The binder covered a patch of the rRNA maturation RNase YbeY where a cluster of basic side chains lies beside a largely nonpolar helical face. The starting design was a 64-residue minibinder that met this surface with two helices.

Target sequence: MVRVFSSSRYHIDKKGIQKFAESYVHKIKNIDLNINIIFVGKRKMRSVASEYKHEDVALPVLSFPINDDSLLGEILICFPQVVLLAAEREKTTETMFELMVEHGINNLLQLP

Starting binder: MAKFKSEEELRDAFDELFDELVEEFMKDLKKEDPKKARKKFLKKYKALKKAYRRALKEQFGLPQ

This is the structural model for those sequences.
């Protein structure tokens, strides 16, 4: 079960993201895994990155493996950073969020 | 530009202004051609980033 969390200020198709992530995980592992996807702002992401990487920067995606029976891990996605990235690469925000979700899941699963 | 107590305070102000630009961009995407909205957003972002780098240099002596 993938759960998506976001502030109401972020106009995100949470159901679409959930469906995409569940499909992607199932394709890779042929089973369902429990994952939390959390959309955050730049300040929160910088705060988290500073604590874990000792760098004061906002990253687009961070993954936190939990690896217990109930939860594979958590993926933090910096909404404004991903929107900027989508604009810079001339992609839709939907496409870029899907790419970030894939990267986050790959990191949790320790894939290249 | 306003004087800030620390580099962190300046960065927090920049992040808030950036969040505002992103909100404006998302609204523009609903109301106009995506290519036009993207061009306007990126132009404003480049200006914001330039102002931020200038403030870092002028107020804290940091490199661009």
């Amino acid at each position: 079960m993938v759960r998506v969390f976001s502030s109401s200020r972020y106009h995100i198709d949470k159901k679409g993201i959930q469906k995409f992530a569940e499909s992607y995980v199932h394709k890779i592992k042929n089973i369902d895994l429990n994952i939390n996807i959390i959309f955050v702002g730049k300040r929160k992401m910088r705060s988290v990155a500073s604590e874990y990487k000792h760098e004061d920067v906002a990253l687009p995606v961070l993954s936190f493996p939990i690896n217990d029976d109930s939860l594979l891990g958590e993926i933090l996605i910096c909404f404004p950073q991903v929107v900027l990235l989508a604009a810079e690469r001339e992609k839709t925000t939907e496409t870029m969020f899907e790419l970030m979700v894939e990267h986050g899941i790959n990191n949790l699963l320790q894939l290249p | 530009m306003a004087k800030f107590k620390s580099e962190e305070e300046l960065r927090d102000a920049f992040d808030e202004l950036f969040d505002e630009l992103v909100e404006e961009f998302m609204k523009d995407l609903k109301k106009e051609d995506p290519k036009k909205a993207r061009k306007k957003f990126l132009k404003k972002y480049k200006a914001l980033k330039k102002a931020y780098r200038r403030a870092l240099k002028e107020q804290f002596g940091l490199p661009q």

All structures and outcomes here were computed from a structural model and remain unverified by experiment. The binder's first helix ran from target R46, R43 and K42 past target R9 to target P80 and V83, while its second helix lay against target L84 and A87. Residues belong to the binder unless marked as the target's.

## Trial 1: Positions 11, 12 and 45

R11→K/D12→N/Y45→H was predicted to bind more tightly than the start and became the reference, the design on which further changes were made and judged. K11 kept the salt bridge to target D56 without crowding the positive target R46, as R11 had. That relief may have outweighed N12's loss of the salt bridge to the same arginine, although no change was tested alone. H45, like the tyrosine, rested on target L84.

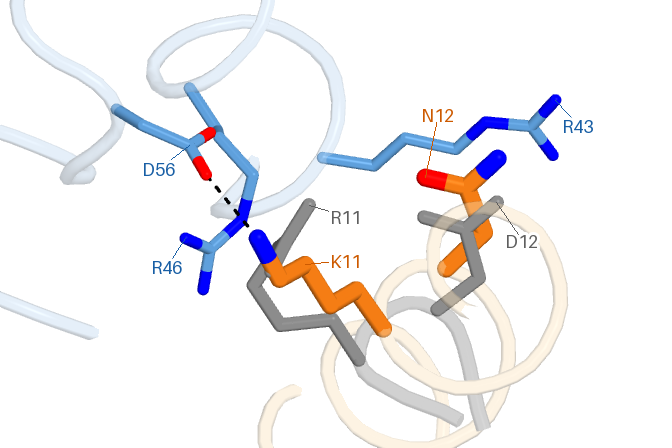
R11→K/D12→N near target R43, R46 and D56, with old side chains gray, new ones orange and target residues blue. The close-ups each come from a single predicted structure, whose polar contacts are dashed; the text follows the consensus of the predictions, so the two can differ.

## Trial 2: Positions 11, 18 and 30

K11→N/F18→M/K30→L left the modelled interaction about the same and was not kept. N11 traded the salt bridge to target D56 for contact with target R46. M18 still covered target K42, P80 and L84, suggesting that an aromatic ring was not essential there. Position 30 hardly reached the target in either form.

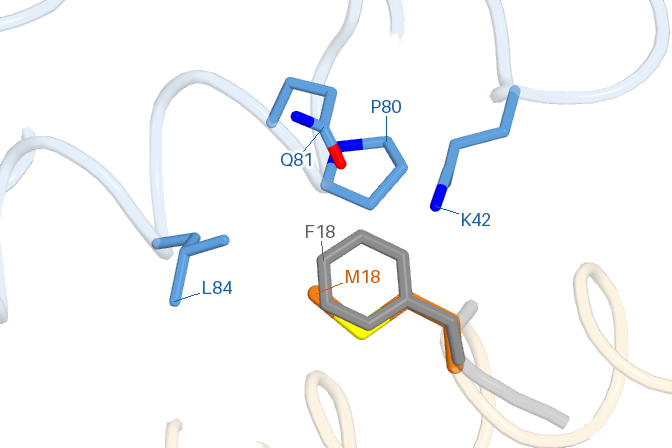
F18→M beside target K42, P80, Q81 and L84.

## Trial 3: Positions 18 and 23

With F18→Y/E23→P, the modelled interaction got weaker. Y18 kept target K42 but lost target P80, Q81 and L84, and P23 gave up the salt bridge to target R9. Proline may also have distorted the first helix.

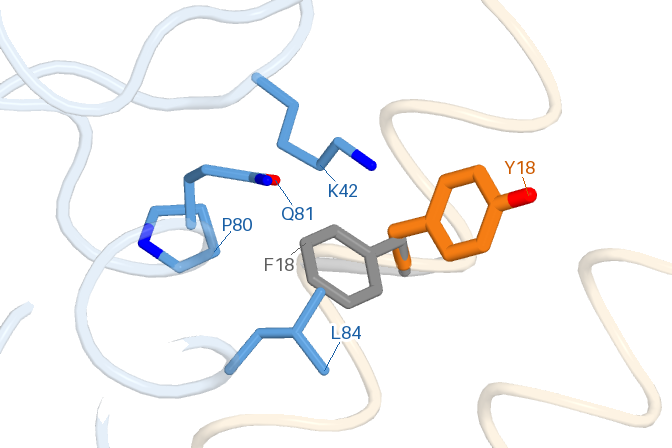
F18→Y with target K42, P80, Q81 and L84.

## Trial 4: Positions 15 and 16

D15→Q/E16→Q was predicted to bind much more weakly. D15 had formed salt bridges with target K42 and R46, whereas Q15 offered a hydrogen bond to the arginine in their place. Q16 lost the salt bridge to target R9. This basic patch apparently favored negative charge over polarity alone.

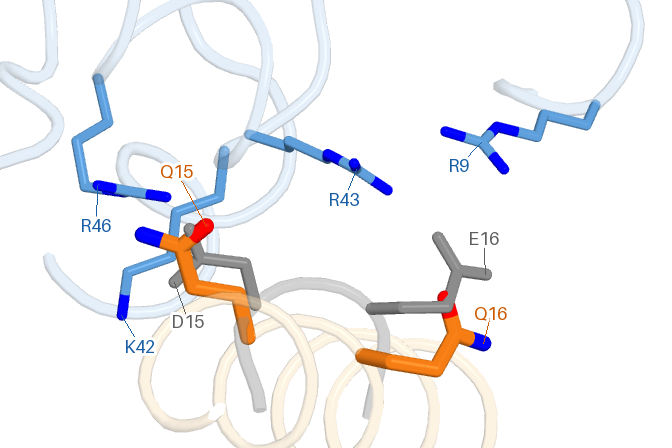
D15→Q/E16→Q near target R9, K42, R43 and R46.

## Trial 5: Positions 4 and 19

F4→Y/D19→E improved the modelled interface, and both changes entered the reference. E19 lost the aspartate's salt bridge to target R9 but still lay against that residue and kept the hydrogen bond to the backbone of target K42. One methylene longer, it also reached target P80 and hydrogen-bonded to target Y10. Position 4 had no lasting contact before or after, so E19 was the likelier cause, though it was not isolated.

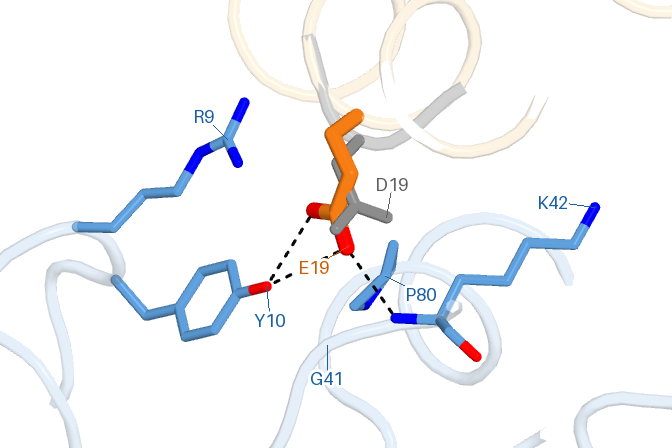
D19→E among target R9, Y10, G41, K42 and P80.

## Trial 6: Positions 12, 18 and 22

After N12→E/F18→W/V22→F, the modelled interface deteriorated sharply. The binder could not be placed reliably, leaving its new contacts unknown. F18 and V22 had both sat against target P80, and enlarging them together may have overfilled that space.

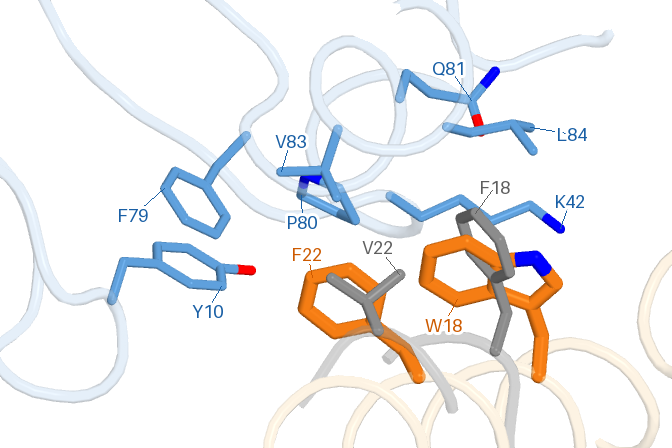
F18→W/V22→F near target K42, F79, P80, V83 and L84.

## Trial 7: Positions 11, 18 and 19

K11→W/F18→W/E19→Q was predicted to bind more weakly. W11 lay across target K42, R43 and R46 but forfeited the salt bridge to target D56. Q19 hydrogen-bonded to target R9 in place of target Y10 and the target K42 backbone. Since W18 retained the phenylalanine's partners, the lost polar links offered a plausible explanation.

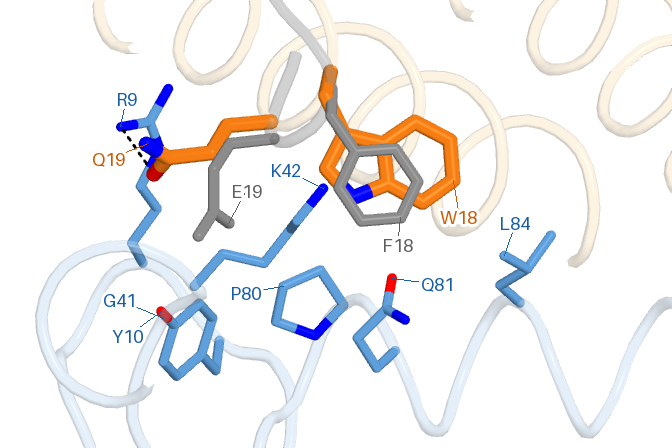
E19→Q/F18→W beside target R9, Y10, K42, P80 and L84.

## Trial 8: Positions 23 and 25

E23→D/F25→Y made little difference to predicted binding, and the reference stood. The shorter D23 still paired with target R9, and Y25 covered target V83 and A87 as F25 had.

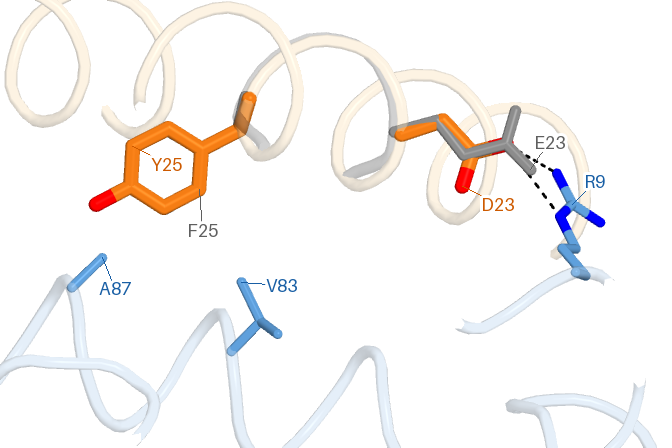
F25→Y/E23→D with target R9, V83 and A87.

## Trial 9: Positions 12, 15 and 19

N12→Q/D15→Y/E19→W made the modelled interaction much weaker. No dependable binding arrangement emerged. Bulky neutral rings had replaced the acids that engaged target K42, R46 and Y10, probably spoiling both charge pairing and fit.

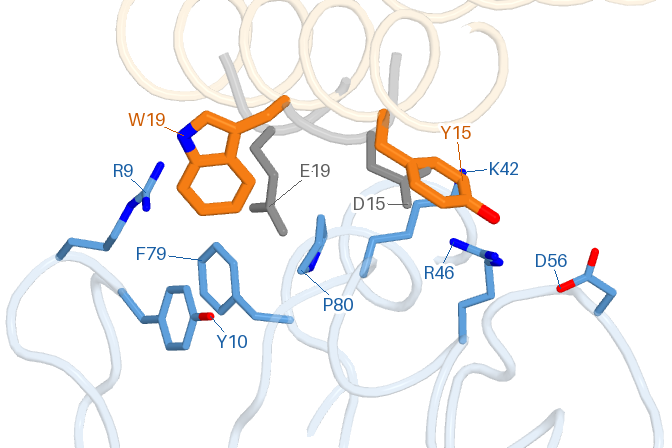
E19→W/D15→Y near target R9, Y10, K42, R46 and P80.

## Trial 10: Positions 18 and 23

With F18→H/E23→D, predicted binding was essentially unchanged, and neither change was adopted. H18 preserved the phenylalanine's contacts and added hydrogen bonds to target K42 and the backbone of target P80, while D23 held target R9. The cost of burying a polar ring may have offset the new bonds.

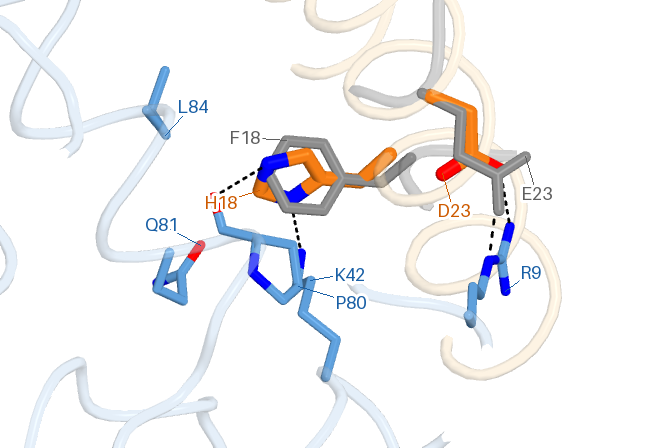
F18→H/E23→D beside target R9, K42, P80, Q81 and L84.

## Trial 11: Positions 16, 19 and 38

E16→K/E19→D/R38→V was predicted to bind far more weakly. Reversing the charge at position 16 removed a salt bridge to target R9. D19 lost the glutamate's hydrogen bonds and only grazed the surface. V38 merely brushed target A87, where the arginine had leaned on target A87 and E90. Any of these losses could have contributed.

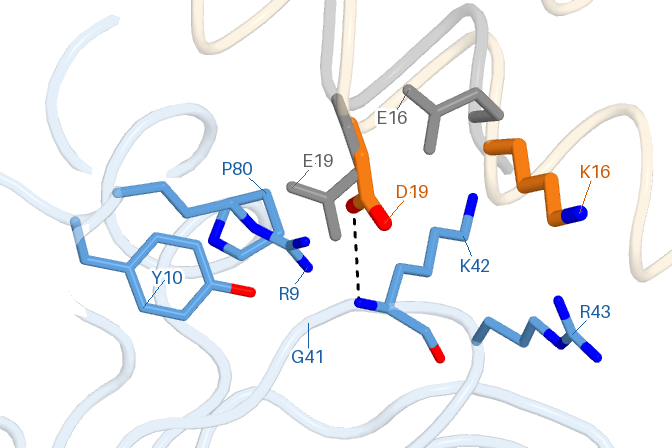
E19→D/E16→K among target R9, Y10, G41, K42, R43 and P80.

## Trial 12: Positions 18 and 41

F18→P/F41→L caused a large deterioration in the modelled interface. P18 no longer reached target P80 or L84, and L41 lost target A87. Farther along the first helix, F25 and M26 also lost contacts, consistent with proline disturbing how that helix sat.

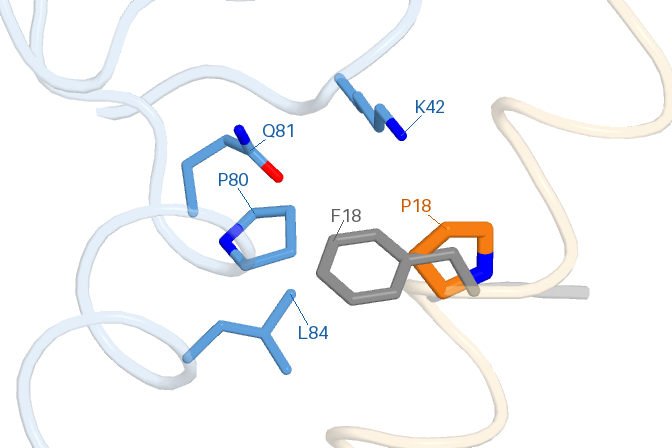
F18→P with target K42, P80, Q81 and L84.

## Trial 13: Positions 19 and 25

With E19→P/F25→V, the modelled interaction got much weaker. The binder's position became uncertain. Proline could not supply E19's hydrogen bonds to target Y10 and K42, and valine presumably covered less of target V83 and A87 than the ring had.

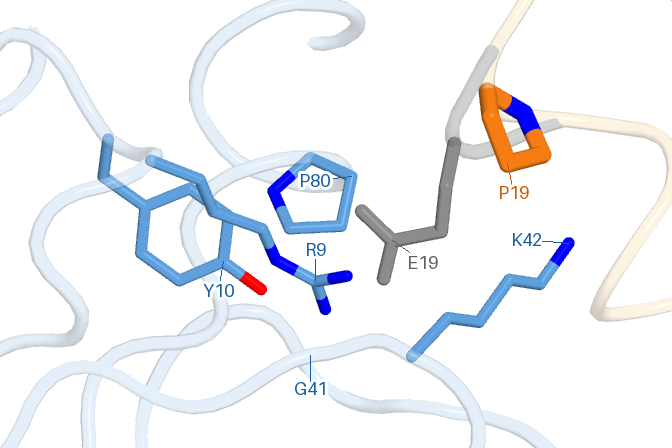
E19→P near target R9, Y10, G41, K42 and P80.

## Trial 14: Positions 23, 42 and 45

E23→V/L42→K/H45→W was predicted to bind much more weakly. V23 lost the salt bridge to target R9. The binder's new K42 left target E88 but hydrogen-bonded to the backbone of target A87, and W45 stayed on target L84. These modest shifts did not fully explain so large a drop.

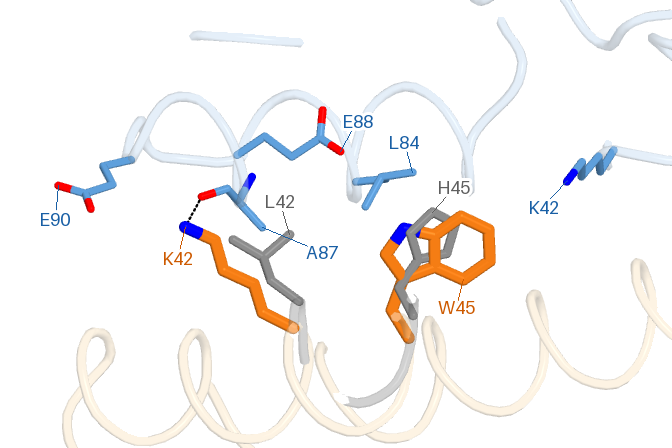
Binder L42→K/H45→W beside target K42, L84, A87, E88 and E90.

## Trial 15: Positions 2 and 44

A2→P/K44→D left predicted binding about level, so the reference was retained. Neither loop position 2 nor position 44 in the second helix engaged the target consistently, before or after.

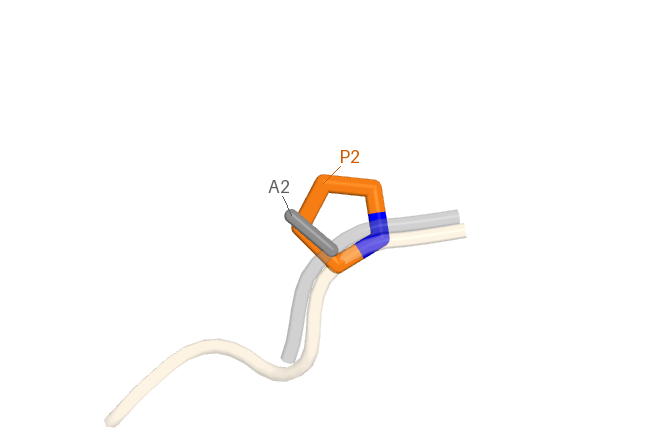
A2→P, with no target residue near enough to show.

## Trial 16: Positions 12, 16 and 25

Under N12→D/E16→Y/F25→D, the modelled interface deteriorated greatly. The binder shifted on the target, D12 left target R43, and Y16 touched target R9 without the former salt bridge. D25 lost target V83 and A87, a nonpolar spot probably ill suited to a carboxylate.

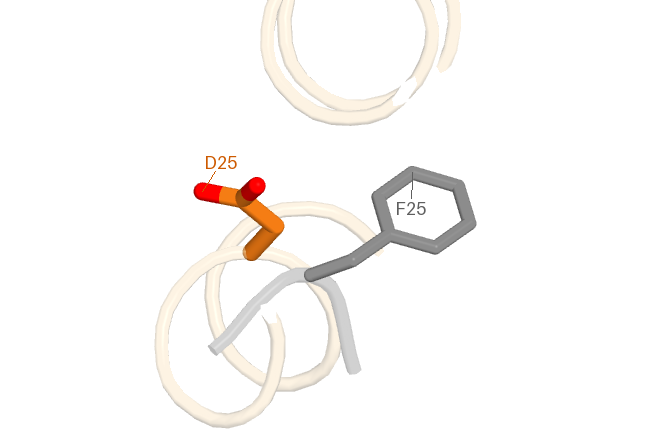
F25→D, with the old binder overlaid on the new pose and no target residue near enough to show.

## Trial 17: Positions 15, 19 and 41

D15→E/E19→Y/F41→S was predicted to bind far more weakly. With no trustworthy placement, the cause remained open. The changes put at risk D15's salt bridges, E19's hydrogen bonds and F41's cover of target L84 and A87 all at once.

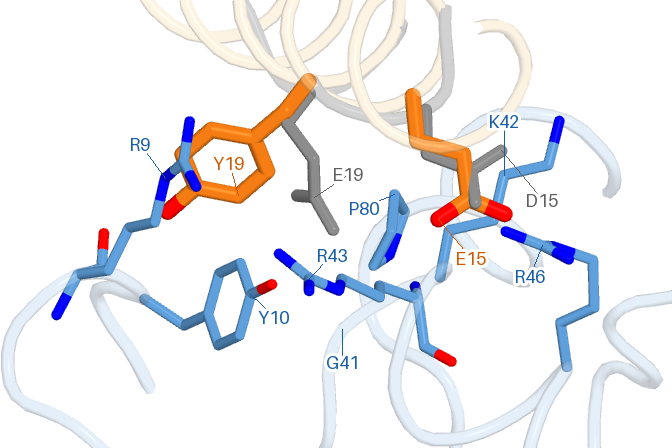
E19→Y/D15→E overlaid on the earlier pose, near target R9, Y10, K42, R43 and R46.

## Trial 18: Positions 22 and 41

V22→A/F41→W made the modelled interaction far weaker. A22 still touched target P80 and V83, and W41 added target V83 to the phenylalanine's partners. However, F18 lost target P80 and L84, and D15 lost its salt bridge to target K42. Redistributing bulk between the helices may have unseated those residues.

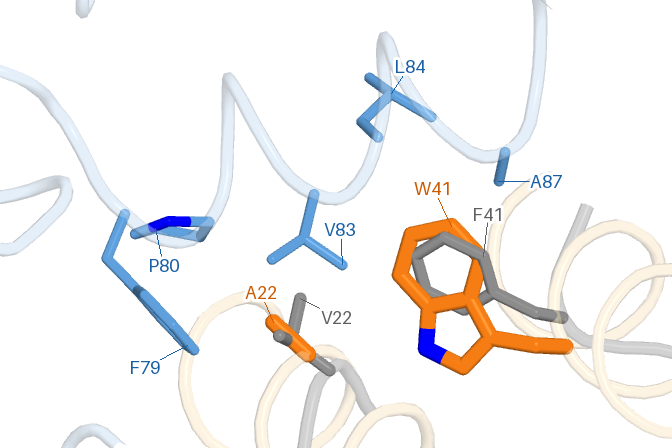
V22→A/F41→W with target F79, P80, V83, L84 and A87.

## What the predictions favor

The best design came from trial 5 and carried F4→Y/R11→K/D12→N/D19→E/Y45→H. It was predicted to bind much more tightly than the start, and its interface was modelled with confidence.

Final binder: MAKYKSEEELKNAFDELFEELVEEFMKDLKKEDPKKARKKFLKKHKALKKAYRRALKEQFGLPQ

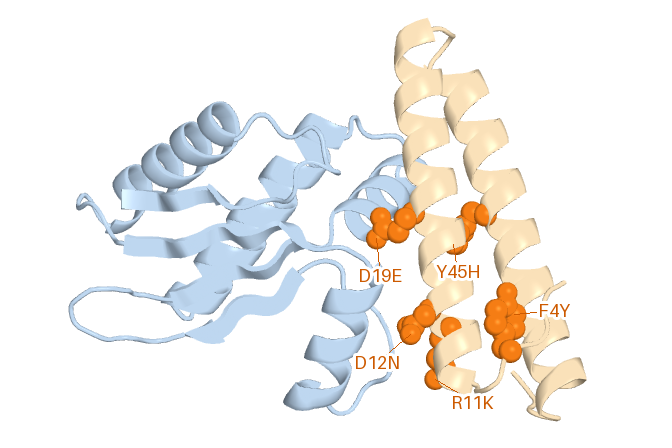
The final complex, with the target pale blue, the binder pale orange and side chains that differ from the start as orange spheres.

Against the basic patch, the predictions favored acids: D15 for target K42 and R46, E16 and either acid at position 23 for target R9, and a glutamate at 19 long enough to link target Y10 with the backbone of target K42. Lysine at 11 reached target D56 without crowding target R46, though asparagine was tolerated.

Against target P80, V83, L84 and A87, they favored a close, mostly hydrophobic fit from F18, V22, F25, M26, F41 and L42, bordered by R38 and H45. Methionine or histidine at 18 and tyrosine at 25 were accommodated without gain.

Because every trial combined changes, single-position preferences remain inferences. The predictions argued against neutralizing or reversing the acids at 15, 16, 19 and 23, putting proline in the first helix, enlarging F18, placing a small or charged residue at 25, and resizing V22 or F41.